# A nanobody against a helical site on a Snodgrassella protein

A phenylalanine set in a helix marks this site, sharing its surface with other nonpolar side chains and with charged ones. The target was a cytoplasmic protein from Snodgrassella, possibly a single domain of it, and the binder was a nanobody (VHH) of 124 residues. All structures and outcomes here were computed from predicted interfaces rather than measured.

Target sequence: MIKDPKIAEEVKDLMFKITNELNESLFKVRDCCPQDEFNAYRRVVGHIMSEMFDFLAPLFHEHPELKPKEWD

Starting nanobody: EVQLVESGGGVVQPGGSLRLSCAASGFFFSGFSMYWYRQAAGIERELIAAISSRGRTKYVDSVKGRFTISRDNSENTMYLQMNSLRAEDTGLYYCARGVPGWDDIFDDDDVLSWGQGTLVTVSS

Modelled complex:
């Protein structure tokens, strides 16, 4: 558990940046690649994002001021 | 820890209705797709209904028009309204957690977490 709120904010910002970039890449693979390639990639991204969200939930419990409104 | 707790199962006559609930805790419920699976005796577990984080739904043909999946993100709860029940609907009904952050539903998405199941028996 990251207790320093400045470090927690940096980690949160990094994780949301990664999430946005992964989503952008998912749209590109969906539009440009065969369905089986998209399905394989989507499964990997789903697991990555699930781990990030399962980390962020307790982070926002410890640092409620960092929680974005979309999270509720 | 992630927990999914189903309730609402029971014994009902053919043509009857039941409403199942899945209480979720230990994760960001609003961000994840959620599923209902069922398992009849001697058969592998089958997906019957899915709902995305944004509320898009998908059903297998055998339940379309009879079952409705829904979610209440403020209560961290998913539901399955089952109408016009038939004997072949008898089985264990499982709540399942899917992957987060995607607007569409895909039949082959991985299940990250399972509930323990609630029994539905349809008999005359």
């Amino acid at each position: 558990m990251i207790k320093d709120p400045k470090i927690a904010e940096e980690v949160k910002d990094l994780m949301f940046k990664i999430t946005n970039e992964l989503n952008e890449s998912l749209f590109k693979v969906r539009d440009c690649c065969p369905q089986d390639e998209f399905n394989a990639y989507r499964r990997v991204v789903g697991h990555i994002m699930s781990e990030m969200f399962d980390f962020l939930a307790p982070l926002f419990h410890e640092h409620p001021e960092l929680k974005p409104k979309e999270w509720d | 820890e992630v927990q999914l707790v189903e309730s609402g199962g029971g014994v009902v006559q053919p043509g009857g209705s039941l409403r199942l609930s899945c209480a979720a805790s230990g994760f960001f419920f609003s961000g994840f797709s959620m599923y209902w699976y069922r398992q009849a005796a001697g058969i592998e577990r089958e997906l019957i209904a899915a709902i995305s984080s944004r509320g898009r739904t998908k059903y297998v043909d055998s339940v379309k028009g009879r079952f409705t999946i829904s979610r209440d993100n403020s209560e961290n709860t998913m539901y399955l309204q089952m109408n016009s029940l038939r004997a072949e609907d008898t089985g264990l009904y499982y709540c399942a957690r899917g992957v987060p952050g995607w607007d569409d539903i895909f039949d082959d998405d991985d299940v990250l977490s399972w509930g323990q199941g609630t029994l539905v028996t349809v008999s005359s």

Residues are numbered sequentially along each chain, not by an antibody scheme. At the start, that phenylalanine, target F53, lay against binder F28 and F32 of CDR1 and P100 of CDR3. Elsewhere in CDR3, R97 paired with target D54, D108 with target R42 and R43, and D109 with target R42. The starting nanobody served as the best design so far until a variant outranked it.

Trial 1. F32Y ranked lower than the starting design. In CDR1, F32 had rested against target S50 and F53. Tyrosine kept the contact with F53 and formed a hydrogen bond to S50, but binder D108 lost its salt bridge to target R42. The new bond may not have repaid the cost of drawing a hydroxyl out of water.

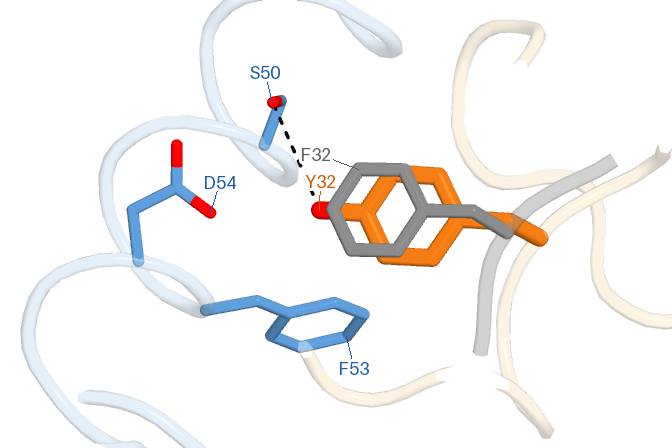
F32Y beside target S50, F53 and D54, with the old side chain in gray, the new one in orange and target residues in blue. Throughout, dashed lines are the polar contacts of just the one model drawn; the text follows the consensus of the predictions, so the two can differ.

Trial 2. R97N was predicted to weaken binding. The CDR3 arginine had formed a salt bridge with target D54, and the variant could not be placed reliably on the target. Asparagine is shorter and uncharged, so it probably lacked both the reach and the attraction for that aspartate.

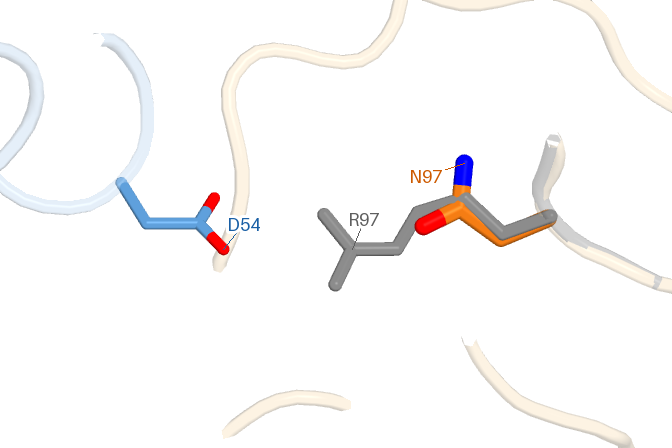
R97N near target D54, with the variant laid onto the earlier design's pose.

Trial 3. F32N/D108L ranked far lower. These changes removed the ring that met target S50 and F53 and the CDR3 carboxylate that paired with target R42 and R43. No trustworthy arrangement of the complex emerged, and this trial alone could not divide the loss between them.

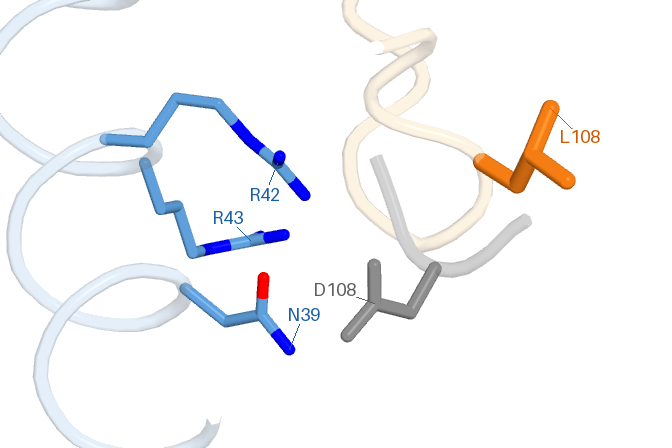
D108L with target N39, R42 and R43.

Trial 4. F32I was predicted to destabilize the complex greatly. With the ring gone from beside target S50 and F53, the nanobody's position became uncertain. Nonpolar character alone was apparently insufficient: isoleucine branches close to the backbone and offers no flat aromatic face.

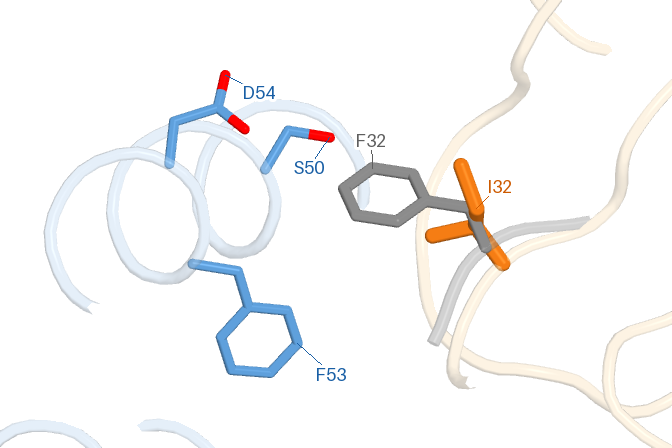
F32I with target S50, F53 and D54.

Trial 5. F32M/D108W was predicted to diminish binding sharply. A flexible chain replaced the ring against target F53, and a bulky indole replaced the charge facing target R42 and R43. The model was too uncertain to show new contacts, and neither change was tested alone.

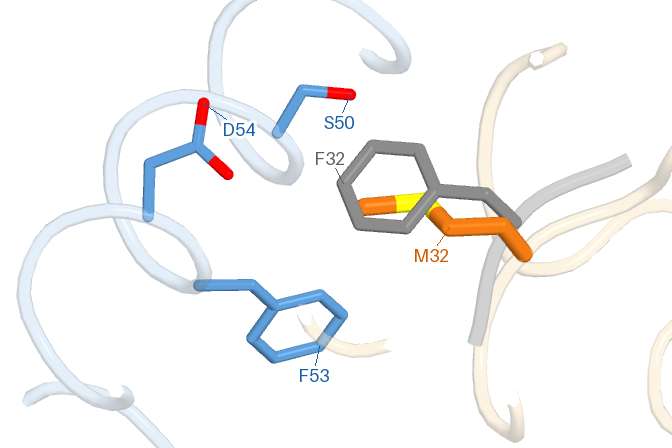
F32M alongside target S50, F53 and D54.

Trial 6. F106Q left the ranking about level and was not kept. The CDR3 phenylalanine had leaned on target F38 and R42, whereas glutamine only grazed these and N39. Binder D108 lost its salt bridge to R42, but binder P100 gained a backbone hydrogen bond to that arginine, and binder W102 and D110 gained contacts with target R30 and R43, respectively. These gains may have offset the losses.

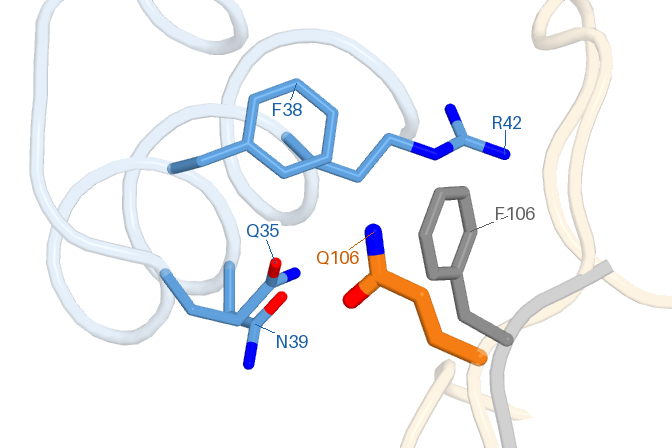
F106Q among target Q35, F38, N39 and R42.

Trial 7. F32N, this time alone, ranked far lower. A small polar amide replaced the ring that met target S50 and F53, and again no dependable binding geometry appeared. This change was therefore sufficient for a large loss like that of trial 3, leaving the effect of D108L unknown.

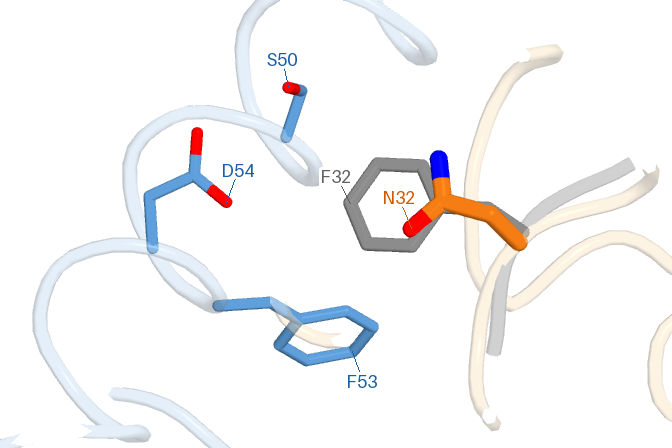
F32N near target S50, F53 and D54.

Trial 8. G31L/W102F was predicted to strengthen binding, and the variant became the best design so far. In CDR1, glycine had scarcely reached target F53, while leucine lay against both F53 and W71. In CDR3, tryptophan had only brushed target L26, F27 and R42, while the smaller phenylalanine settled against L26, F27, R30 and F38. Binder F28 traded target F53 for L56, A57 and F60, and binder D108 lost its salt bridge to target R42. Fuller nonpolar packing plausibly explains the gain, though this trial did not separate the changes.

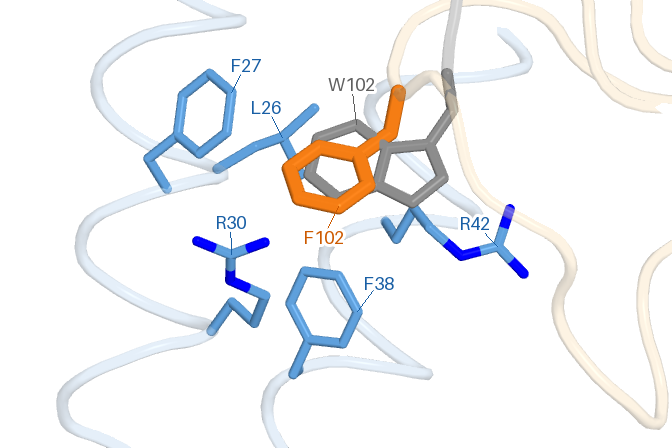
W102F among target L26, F27, R30, F38 and R42.

Trial 9. D107R, made on this new background, was predicted to weaken binding severely. The CDR3 aspartate had made only glancing contact with target R43, and arginine found no lasting partner. Binder I105 took the place of F106 against target F38 and R42, and binder F28 lost target L56. Reversing a charge near the target's arginines may have repelled the loop and rearranged it.

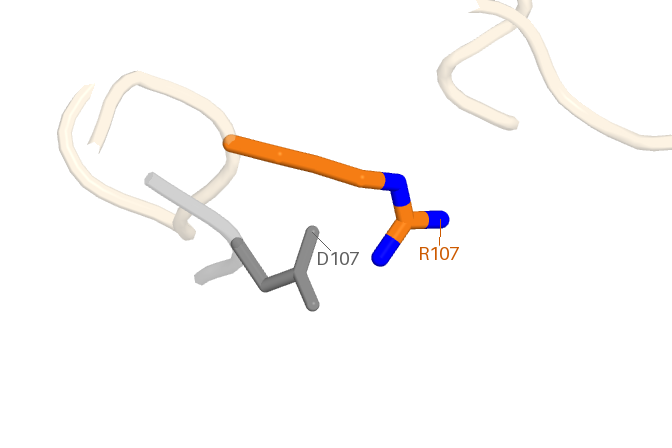
D107R, with the old binder laid onto the new pose and no target residue close enough to be drawn.

Trial 10. G101D/D108N ranked lower than the best design so far. In CDR3, G101 had lightly touched target N23 and M49, whereas aspartate held no consistent contact. N108 rested on target R43 without the backbone hydrogen bond that D108 had made. Binder F102 also left target F27, R30 and F38 for N23 and M49. Either change might have reshaped the loop and dislodged that ring.

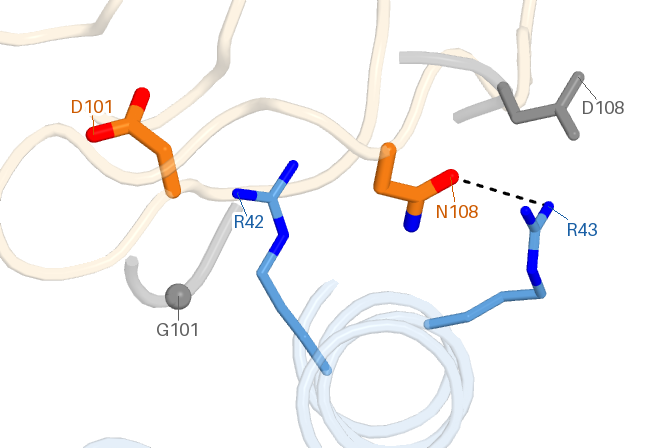
G101D/D108N near target R42 and R43, with the old binder laid onto the new pose.

Trial 11. F106W was predicted to destabilize the complex. Phenylalanine had lain against target F38 and R42, but tryptophan made no stable contact. Glutamine had given up similar packing at little cost in trial 6, on an earlier background. The difference may be that the bulky indole brought no compensating contacts elsewhere.

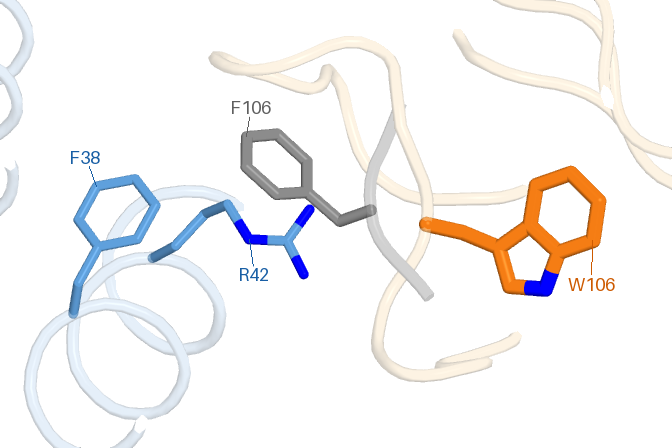
F106W beside target F38 and R42.

Trial 12. With D109W, binding was predicted to diminish. The CDR3 aspartate's salt bridge to target R42 disappeared, tryptophan engaged nothing steadily, and binder F106 lost contact with target F38. The charge pair may have helped to position the neighboring part of the loop as well as attracting the target.

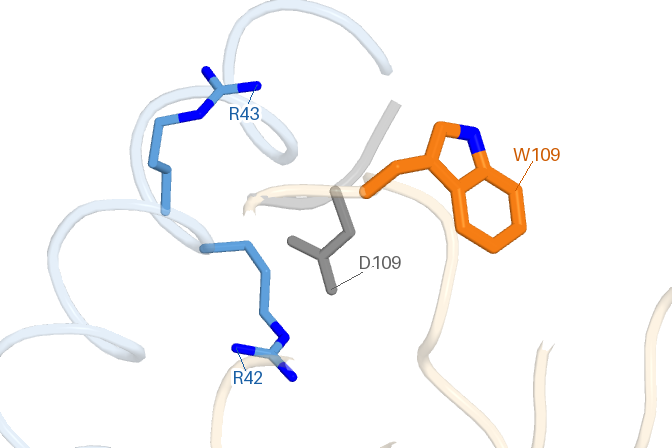
D109W beside target R42 and R43.

Trial 13. F28I ranked higher and was carried forward. The CDR1 phenylalanine had contacted target L56, A57, F60 and W71. Isoleucine kept all but L56, and binder S30 gained a hydrogen bond to the backbone of W71. A more compact side chain may have let the loop sit where that bond could form.

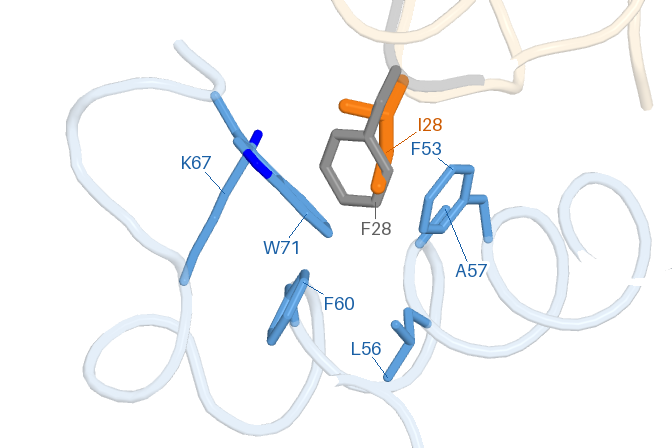
F28I among target F53, L56, A57, F60, K67 and W71.

Trial 14. F32Y, now tried alongside I28, L31 and F102, was predicted to weaken binding. Tyrosine stayed against target F53, lost the packing with S50 and formed a hydrogen bond to target D54. As in trial 1, an added hydrogen bond came with a poorer rank, suggesting that the hydroxyl cost more to accommodate than it returned.

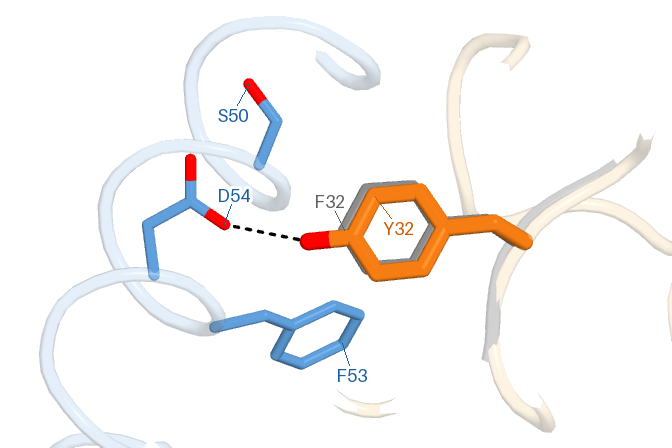
F32Y next to target S50, F53 and D54.

Trial 15. V99L was predicted to stabilize the complex and joined the best design so far. In CDR3, valine had contacted only target G46, whereas leucine also reached R43 and H47. A glycine leaves a shallow hollow on a helix, and the longer side chain probably covered this one more fully.

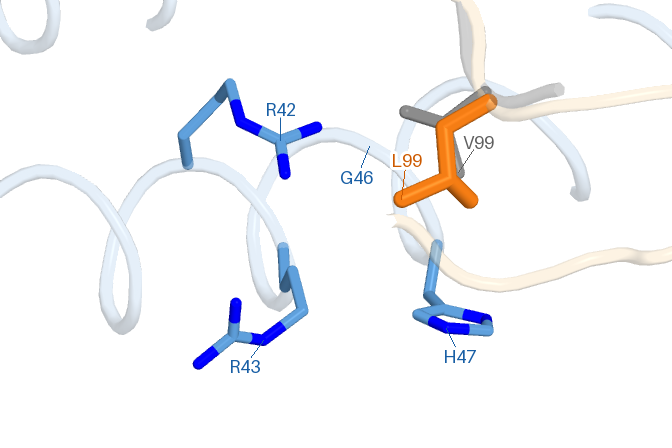
V99L with target R42, R43, G46 and H47.

Trial 16. R97K ranked lower. Lysine preserved the salt bridge to target D54, so the contacts do not explain the loss. Arginine's longer reach and broad, planar charged group may give a better pairing geometry, which would also fit the result with asparagine.

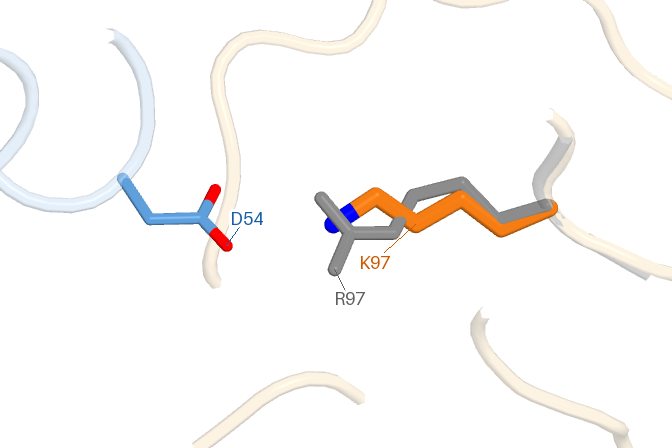
R97K opposite target D54.

Trial 17. L31G, a return to the starting residue, was predicted to diminish binding greatly. Leucine's packing against target F53 and W71 shrank to a faint touch on F53. This isolated one change from trial 8 and showed that L31 mattered in its own right, probably by covering aromatic surface and perhaps by restraining CDR1.

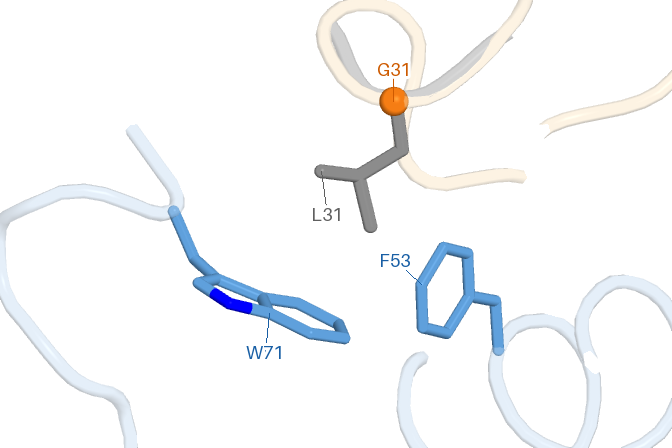
L31G near target F53 and W71.

Trial 18. L112S was predicted to destabilize the complex. This CDR3 leucine had only skimmed target H47 and S50. Serine kept no regular contact, and binder L99 lost its contact with target R43. L112 may therefore have acted indirectly, supporting the loop around L99.

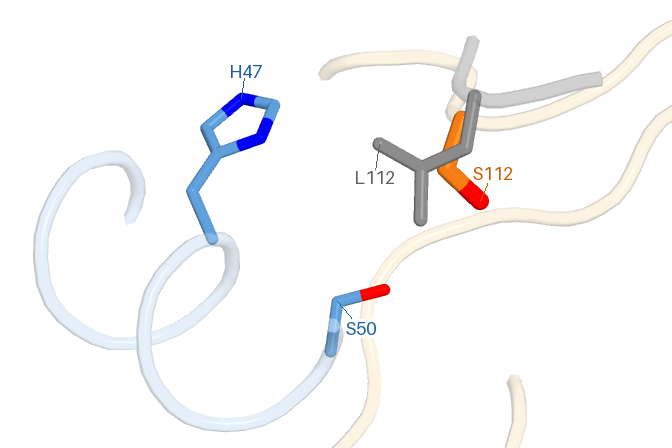
L112S near target H47 and S50.

Trial 19. F102I left predicted binding essentially unchanged and was not adopted. By this stage F102 contacted target L26, F27, R30, F38 and R42. Isoleucine retained L26, F27 and F38, which suggests that these nonpolar residues mattered more than the arginines and that a ring was optional here.

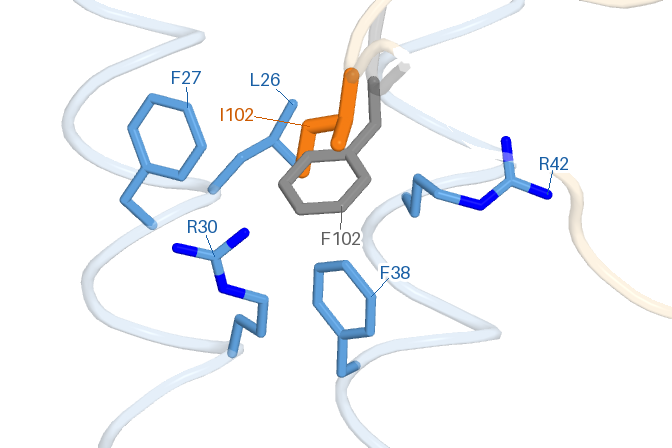
F102I among target L26, F27, R30, F38 and R42.

The best design overall came from trial 15 and carried F28I/G31L/V99L/W102F. It ranked far higher than the start, and its interface was predicted with confidence.

Final nanobody: EVQLVESGGGVVQPGGSLRLSCAASGFIFSLFSMYWYRQAAGIERELIAAISSRGRTKYVDSVKGRFTISRDNSENTMYLQMNSLRAEDTGLYYCARGLPGFDDIFDDDDVLSWGQGTLVTVSS

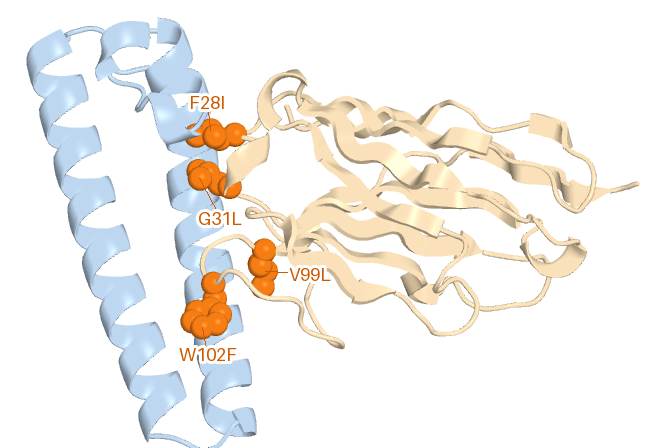
The whole final complex, with the target in pale blue, the binder in pale orange and the side chains that differ from the start as orange spheres.

In CDR1, the predictions favored nonpolar side chains fitted to the target's aromatic surface: isoleucine at binder position 28 against A57, F60 and W71, leucine at 31 against F53 and W71, and phenylalanine at 32 against S50 and F53. In CDR3, they favored leucine at 99 over target G46, and phenylalanine or isoleucine at 102 against target L26, F27 and F38. Binder P100 and D110 also contacted the target but were never varied.

Around that packing, the predictions favored complementary charges, with arginine at binder position 97 for target D54 and aspartates at 107 and 109 near target R43 and R42. They argued against replacing binder F32, even with tyrosine, against stripping the leucine from 31 or 112, and against arginine at 107 or tryptophan at 106 or 109.